Side-chain substitutions in a minibinder against a Flavobacterium DUF4251 protein

The target is a DUF4251 domain-containing protein from an unclassified Flavobacterium. Its site spans helices, strands and loops, with a mix of acidic, basic and aromatic side chains.

Target sequence: MKTRMWILLFLSTLNTIGQNLEKLKSNTKKIYDANYTMDFEAVTELTYPSIVAQIGKEQFIAQLDANYQNDEFRMRLEIVNPTFSYSNIKKIESHSFCVISYKNPVRYFFENKLDGLSAPRRVALLKQTTLATDVIFEPKRNSISVKRNSKLIAVYDDNTNFQWMFFNFDDVGQRQLFYTTFNNNVKKELGL

Starting 63-residue minibinder: MYYPENPEEWSPELRARKKKRLARYLAFMARLIKRMGDELDEEDKAEYEADKAYYEKVFGPLD

Co-folded model of the target and the binder:
């Protein structure tokens, strides 16, 4: 009886841990797919609540939309099913964290035809403002390919109602809010 | 750039946003094709025509 009771408790604990990891992976795929299909309400629902609260839902969605298409360009993610690399889940105080790394190439298609002056300027700006490994102008597509490496920081706490929600570290404002919301010990423990 | 979608599962709000964004993409590409003509990649022109057909199938006539 006692041995069977401990085995049942152990198996239940393993199943709960496995379900939480599966929810993390599921939500990671969901937020990526939401960005890929430009379903910005779904992106908002998986974004850490303090980010959305800072400017409000309507303005947050408007900023996402403008990042993907405006009077100058449209931007599109290129990988349908990226390979995500997950750090160990670290519990620090009342929060659980996971650092998620993945290759996230994007392409900028420009409204106006880029020429021998404007194309190098756009390439240089994208090199300066992204941490891309490669930035390539393609004249026949009037586009610039940006091969970048991206991070999501997943957080699970009271503020997320115990769901995995994300900071997108491609966004300077979300990155800055992460460091303001959580202390320097969290930054060190996550290797950020 | 194909991603499987299930339009039957969309809320009315999601459907309206996807319609608007696809329409903006098609307008963007129509202007780019007009400006670049034969300089633009033929595969991009073909993708435009396929996306236009998809729009008309899912949302009805463009415009």
């Amino acid at each position: 009886m006692k041995t069977r009771m401990w085995i049942l408790l152990f198996l239940s604990t393993l199943n709960t841990i496995g379900q939480n990891l599966e929810k993390l992976k599921s939500n990671t795929k969901k937020i990526y797919d939401a960005n890929y299909t430009m379903d910005f309400e779904a992106v908002t629902e998986l974004t850490y609540p303090s980010i959305v609260a800072q400017i409000g839902k309507e303005q947050f969605i408007a900023q996402l939309d403008a990042n993907y298409q405006n009077d100058e360009f449209r931007m599109r993610l290129e990988i349908v099913n990226p390979t995500f690399s997950y750090s160990n889940i670290k519990k620090i105080e009342s929060h659980s964290f996971c650092v998620i790394s993945y290759k996230n190439p994007v392409r900028y298609f420009f409204e106006n035809k880029l020429d021998g002056l404007s194309a190098p300027r756009r390439v240089a700006l994208l090199k300066q403002t992204t941490l891309a490994t490669d930035v390539i102008f393609e004249p026949k597509r009037n586009s610039i390919s940006v091969k970048r490496n991206s991070k999501l920081i997943a957080v699970y706490d009271d503020n997320t109602n115990f769901q995995w929600m994300f900071f997108n570290f491609d966004d300077v404002g979300q990155r800055q809010l992460f460091y303001t919301t959580f202390n320097n010990n969290v930054k060190k423990e996550l290797g950020l | 750039m194909y991603y499987p979608e299930n339009p039957e599962e969309w809320s009315p709000e999601l459907r309206a946003r996807k319609k608007k964004r696809l329409a903006r993409y098609l307008a963007f590409m129509a202007r780019l094709i007009k400006r670049m003509g034969d300089e633009l990649d033929e595969e991009d022109k073909a993708e435009y025509e396929a996306d236009k057909a998809y729009y008309e199938k899912v949302f009805g006539p463009l415009d």

The binder's first helix runs past the target's Asp39, Glu41 and Asp65 toward Phe109 and Glu111, while a loop and the second helix meet the target's Arg141. All structures and binding effects here are computed, and none has been measured. Each step makes substitutions in the working design, meaning the best binder so far, and is compared with it.

Step 1 is Arg31Pro, and predicted affinity decreases sharply. Arg31, in the first helix, forms a salt bridge with the target's Glu111, whereas the variant cannot be placed reliably on the target. Proline removes the charge and lacks the backbone NH that a helix needs, so either could be responsible.

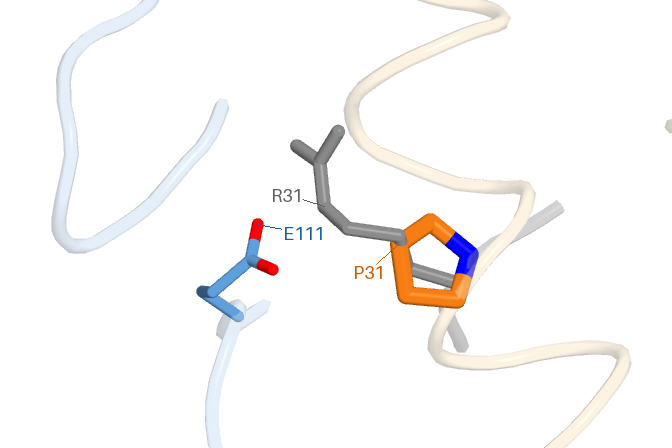
Arg31Pro overlaid on the earlier design's pose near Glu111, with the old side chain gray, the new one orange and target residues blue. In every panel, a dashed line is a polar contact in that particular model; some don't hold up in repeat predictions, and the text doesn't count them.

Step 2, Asp44Thr, is predicted to improve binding. In the second helix, a salt bridge to the target's Arg141 gives way to a hydrogen bond with the same residue, so a small neutral partner appears sufficient. The binder's N-terminal loop also shifts, with Pro4 settling against the target's Asp33 and Tyr36 as Tyr3 leaves them, which makes the gain hard to assign to one contact. Thr44 joins the working design.

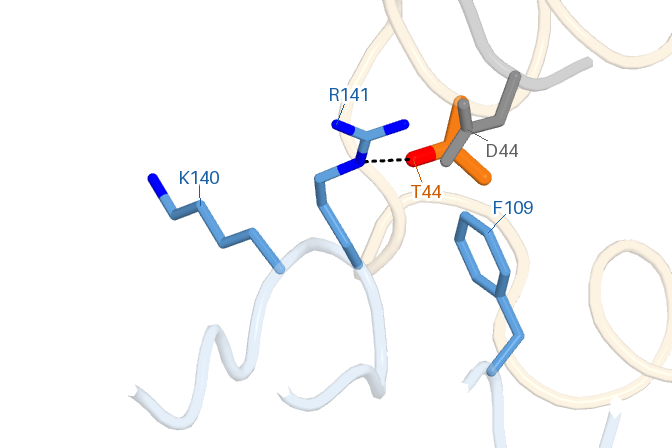
Asp44Thr beside the target's Phe109, Lys140 and Arg141.

Step 3 tries Arg24Tyr, which the calculation disfavors. This first-helix arginine pairs with the target's Asp65 and hydrogen-bonds to the backbone of Gln69. Tyrosine only rests against Gln69, and the binder's Tyr25 loses its own hydrogen bond there. A rigid ring may fit this polar patch poorly, so the lost charge need not be the cause.

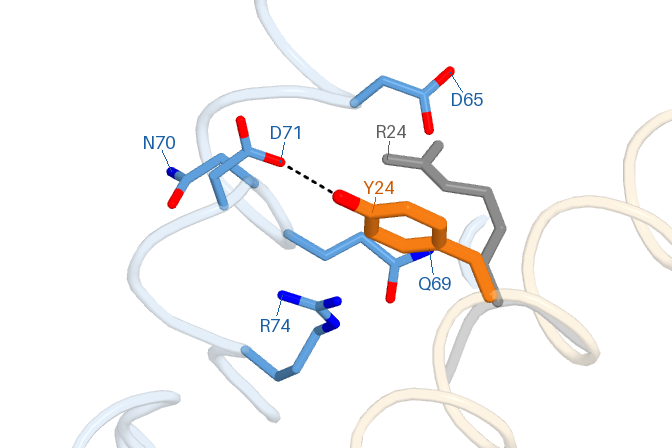
Arg24Tyr with the target's Asp65, Gln69 and Arg74.

With Lys18His in step 4, predicted affinity decreases. Lys18, also in the first helix, hydrogen-bonds to both the backbone and side chain of the target's Thr37. Histidine keeps the backbone bond and lies against Thr37 and Asp39, while the binder's Pro4 and Glu5 lose contact. A shorter, mostly neutral side chain is probably a weaker match beside an aspartate.

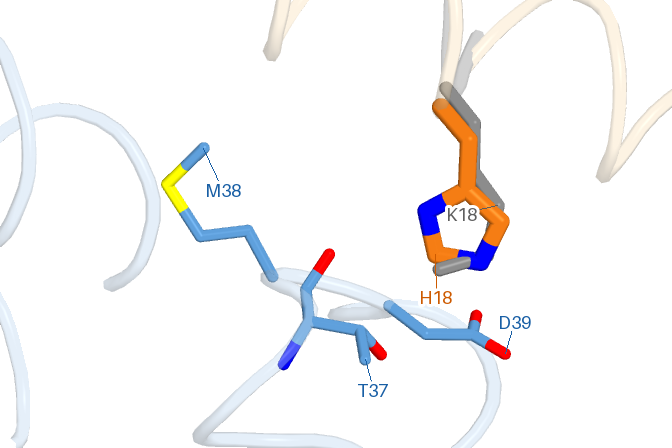
Lys18His next to the target's Thr37, Met38 and Asp39.

Step 5 combines Arg31His, Glu39Asp, Asp41Gln and Glu47Tyr, and is strongly disfavored by the calculation. No dependable binding arrangement emerges. In the working design, the binder's Arg31, Glu39 and Glu47 form salt bridges with the target's Glu111, Lys113 and Arg141, respectively, and its Asp41 bonds backbone to backbone with Lys140. With all of these altered together, the blame cannot be divided.

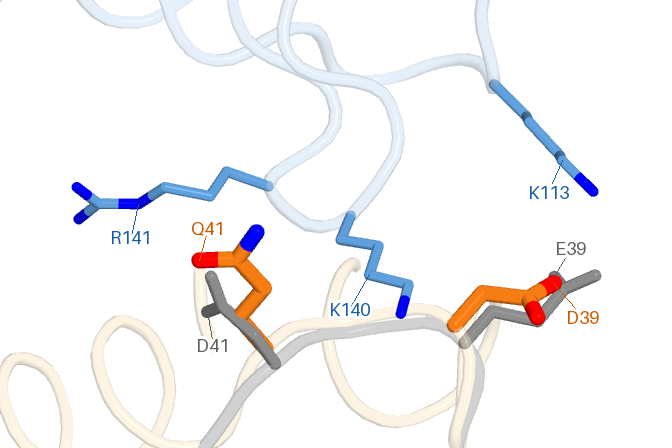
Asp41Gln and Glu39Asp overlaid on the earlier design's pose near the target's Lys113, Lys140 and Arg141.

Step 6, Arg31Ile, is predicted to impair binding severely. Isoleucine still touches the target's Glu111 but cannot pair with its charge, and the binder's Arg24 loses its hydrogen bond to the target's Gln69. Since isoleucine can sit within a helix, this suggests that the missing salt bridge matters in the proline variant too.

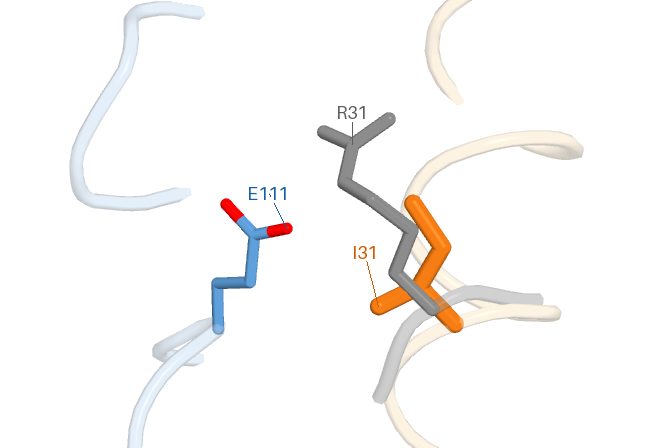
Arg31Ile beside the target's Glu111.

Step 7 makes Arg17Trp, and predicted affinity falls steeply. Arg17 reaches from the first helix to lie against the target's Glu41 and form a salt bridge. With tryptophan, the binder's placement becomes uncertain. A bulky neutral ring is plausibly a poor replacement for a flexible cation facing acidic surface.

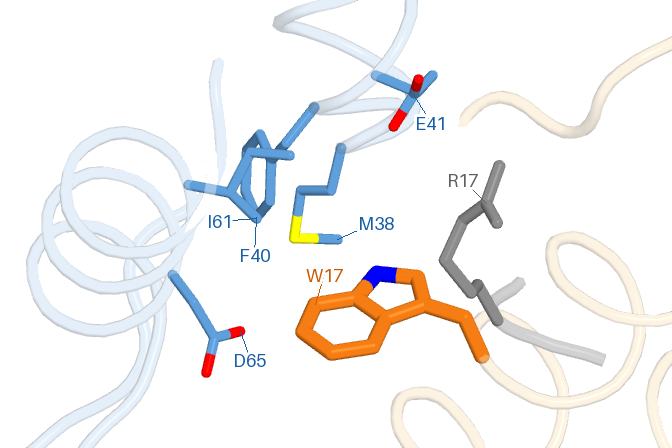
Arg17Trp with the target's Met38, Phe40, Glu41 and Asp65.

Arg21Ala, in step 8, brings a large decrease in predicted affinity. One helical turn along, Arg21 does several jobs: it hydrogen-bonds to the backbone of the target's Met38, lies against Met38 and Phe40, and pairs with Glu41. Alanine has neither the reach nor the charge for this, and no reliable complex is modelled.

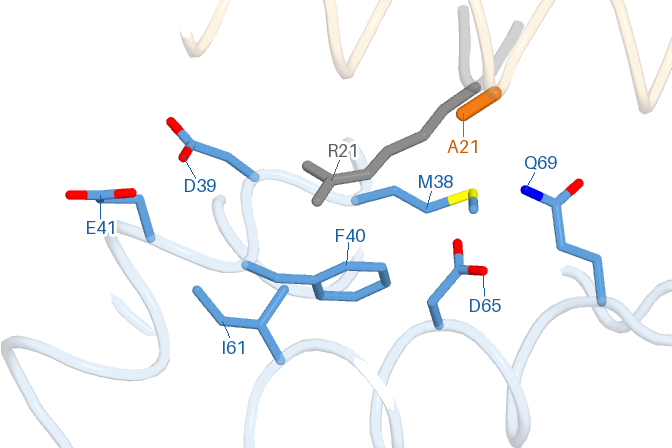
Arg21Ala among the target's Met38, Phe40, Glu41 and Asp65.

Step 9 tries Arg21Gln, and the calculation strongly disfavors it. The binder again has no well-defined position. Glutamine can donate hydrogen bonds, so polarity alone seems insufficient, and the site probably needs arginine's length and charge together.

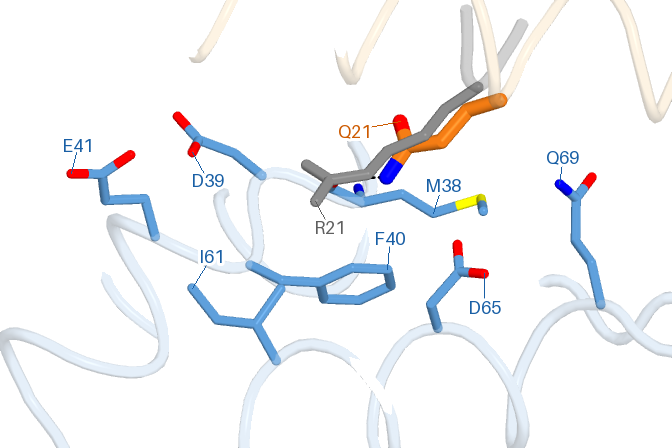
Arg21Gln among the target's Met38, Phe40, Glu41 and Asp65.

Step 10 groups Pro4Asp, Arg21Ala, Arg24Asn and Arg35Lys, and predicted affinity decreases greatly. The binder's Asp4 makes no lasting contact, and Ala21 and Asn24 only graze the target, giving up the salt bridges to its Glu41 and Asp65. Lys35, late in the first helix, keeps the hydrogen bond to the backbone of the target's Glu111 and adds a salt bridge. Arg21Ala is costly even alone, so the result says little about its companions.

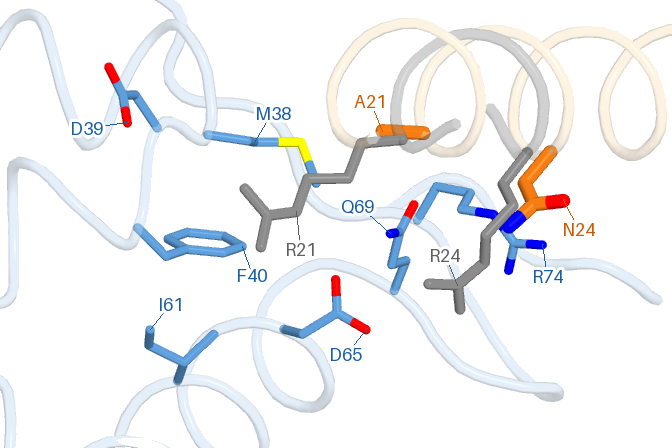
Arg21Ala and Arg24Asn near the target's Met38, Asp65, Gln69 and Arg74.

Step 11 is Leu14Ser, and predicted affinity increases. Near the start of the first helix, leucine only brushes the target's Asp39, whereas serine hydrogen-bonds to it. The binder's Arg17 and Lys18 also gain salt bridges to Asp39, although Lys18 gives up its hydrogen bonds to Thr37. A small hydroxyl likely suits the carboxylate and leaves room for these neighbors. Ser14 is carried forward.

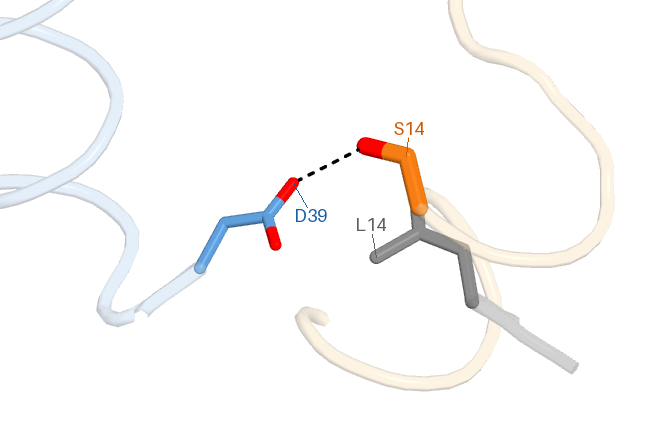
Leu14Ser beside the target's Asp39.

Step 12 brings together Pro4Asp, Leu32Phe, Arg35Lys and Leu40Ile, which are predicted to impair binding heavily. Beforehand, the binder's Pro4, Leu32 and Leu40 rest on the target's Tyr36, Phe109 and Arg141, respectively, and Arg35 holds Glu111. The variant cannot be positioned with confidence. Crowding by the larger Phe32 is conceivable, but no substitution is isolated.

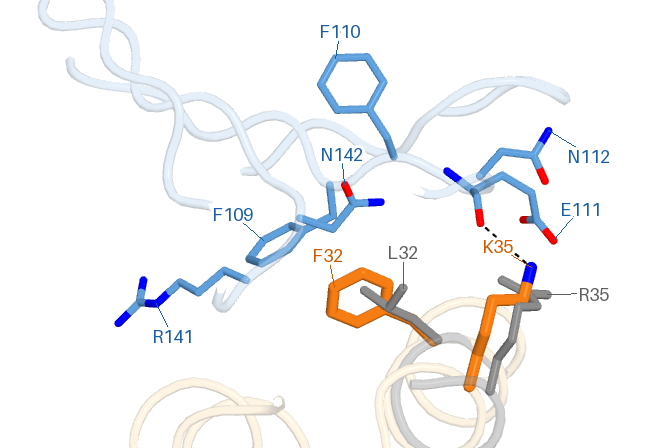
Leu32Phe and Arg35Lys near the target's Phe109, Glu111 and Asn142.

Tyr3Phe, in step 13, leaves predicted affinity essentially unchanged. This N-terminal loop residue goes from skimming the target's Arg76 and Val80 to resting on Thr37, while the binder's Glu5 approaches the like-charged Asp33 of the target. The hydroxyl appears to matter little, and the working design keeps Tyr3.

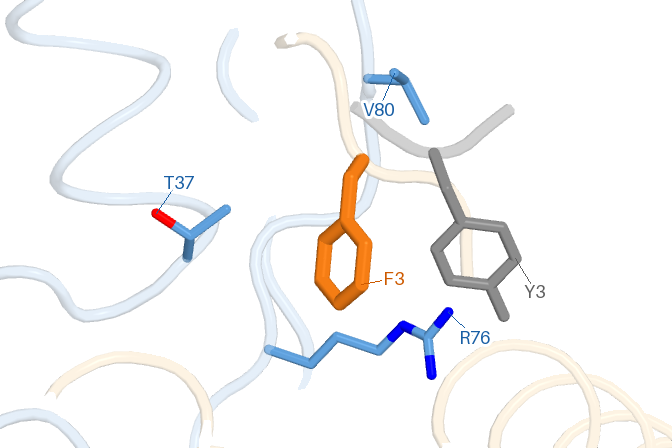
Tyr3Phe with the target's Thr37, Arg76 and Val80.

Step 14 applies Tyr2Val, Ser14Asn, Arg21Tyr and Tyr25Asp, a set the calculation disfavors. The binder's Val2 still touches the target's Val80, but Asn14 loses the hydrogen bond to Asp39. Tyr21 retains only packing against Met38, and Arg17 also lets go of Glu41. Asp25 gains salt bridges to the target's Arg74 and Arg76, which apparently do not offset the losses on the acidic side.

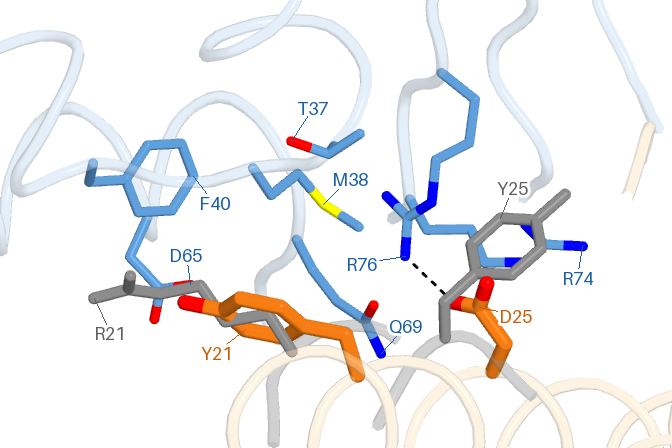
Arg21Tyr and Tyr25Asp with the target's Met38, Asp65, Arg74 and Arg76.

In step 15, Arg17Phe, Arg24Gln, Leu40Ala and Glu43Gln together lower predicted affinity sharply. They remove the charges that pair the binder's Arg17 with the target's Asp39 and Glu41, Arg24 with Asp65, and Glu43 with Arg141, and they trim the leucine lying on Arg141. No trustworthy placement remains. This agrees with the earlier aromatic at position 17, though the other substitutions may contribute.

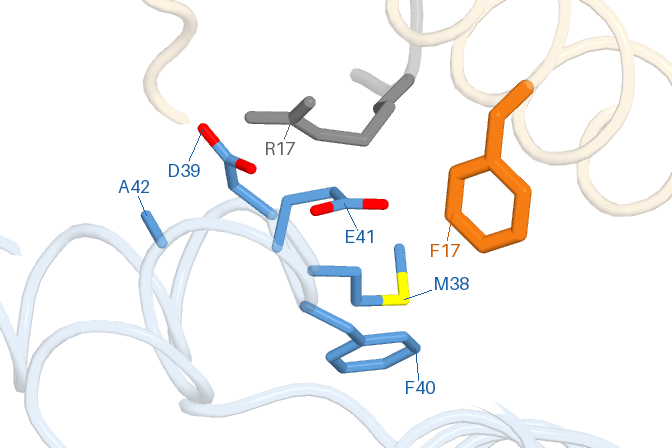
Arg17Phe near the target's Asp39, Phe40 and Glu41.

Step 16 combines Tyr3Phe, Lys18Arg, Arg24Ser and Arg35Lys, and is favored by the calculation. The binder's Arg18 keeps the salt bridge to the target's Asp39 and adds a hydrogen bond to Thr37, against which the binder's Leu22 now packs. Lys35 preserves the hold on the target's Glu111, and Phe3 has no steady partner. Ser24 gives up the salt bridge to the target's Asp65, so that pairing is dispensable here. Arginine's broader hydrogen-bonding group at 18 is a plausible contributor, but the gain belongs to the set, and all four enter the working design.

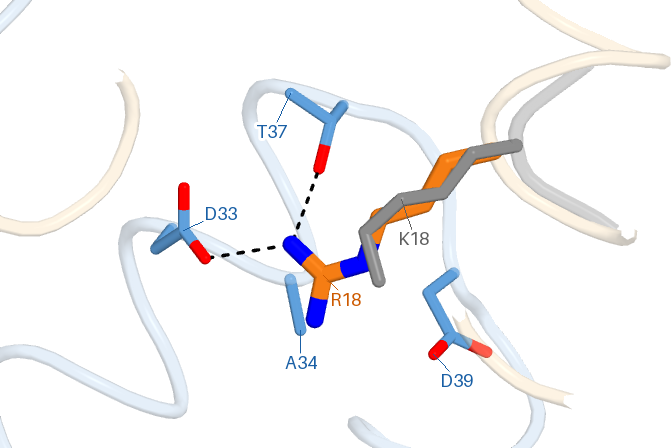
Lys18Arg beside the target's Thr37 and Asp39.

Step 17, Ser14Tyr, causes a large drop in predicted affinity. Tyrosine lies against the target's Asp39 without serine's hydrogen bond, and the binder's Arg18 loses both its salt bridge to Asp39 and its hydrogen bond to Thr37. The ring probably crowds this polar cluster, so Ser14 stays.

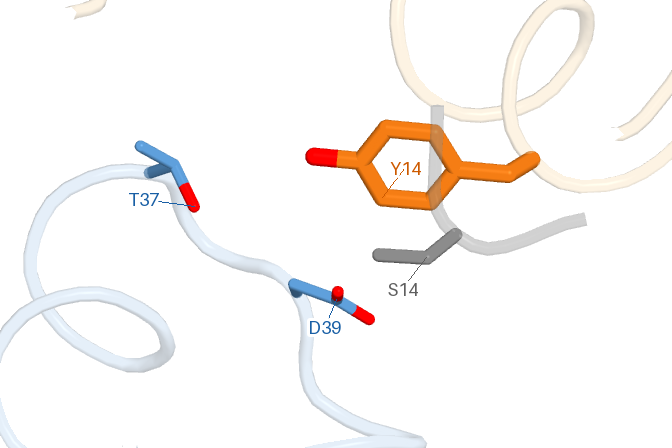
Ser14Tyr beside the target's Thr37 and Asp39.

The best design overall comes from step 16 and carries Tyr3Phe, Leu14Ser, Lys18Arg, Arg24Ser, Arg35Lys and Asp44Thr. Its interface is modelled with confidence, and its predicted binding is much better than that of the start.

Final sequence: MYFPENPEEWSPESRARRKKRLASYLAFMARLIKKMGDELDEETKAEYEADKAYYEKVFGPLD

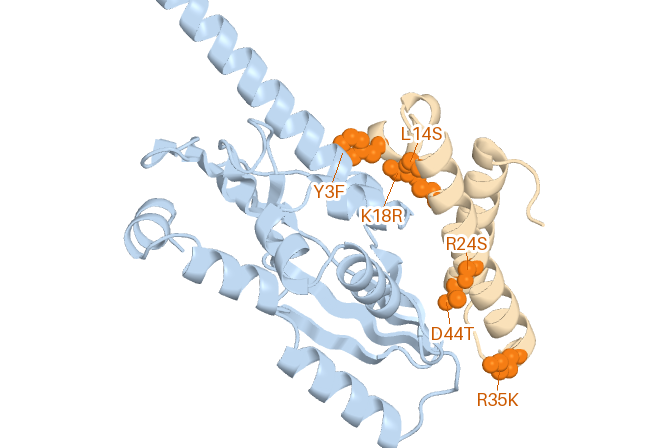
The whole final complex, with the target pale blue, the binder pale orange and side chains that differ from the start as orange spheres.

Against this target, the predictions favor a helix that presents long cations to the acidic residues. The clearest cases are the binder's Arg17 facing Asp39 and Glu41, Arg21 facing Glu41 and Asp65, and Arg31 facing Glu111. A small hydroxyl at binder position 14 and a cation at 18 complete the cluster around the target's Asp39, while lysine or arginine at 35 can hold Glu111.

Between these charged patches, the binder's Phe28, Met29 and Leu32 cover the target's Phe109, though none is tested alone. The target's basic Lys113, Arg141 and Arg76 are met by the binder's Glu39, Glu43, Glu47 and Asp51, with neutral threonine favored over aspartate at 44. Binder position 3 accepts either tyrosine or phenylalanine, and 24 can be serine, at least in combination. The predictions argue against removing the charge at 17, 21 or 31, and against aromatic rings at 14, 17, 18 or 24.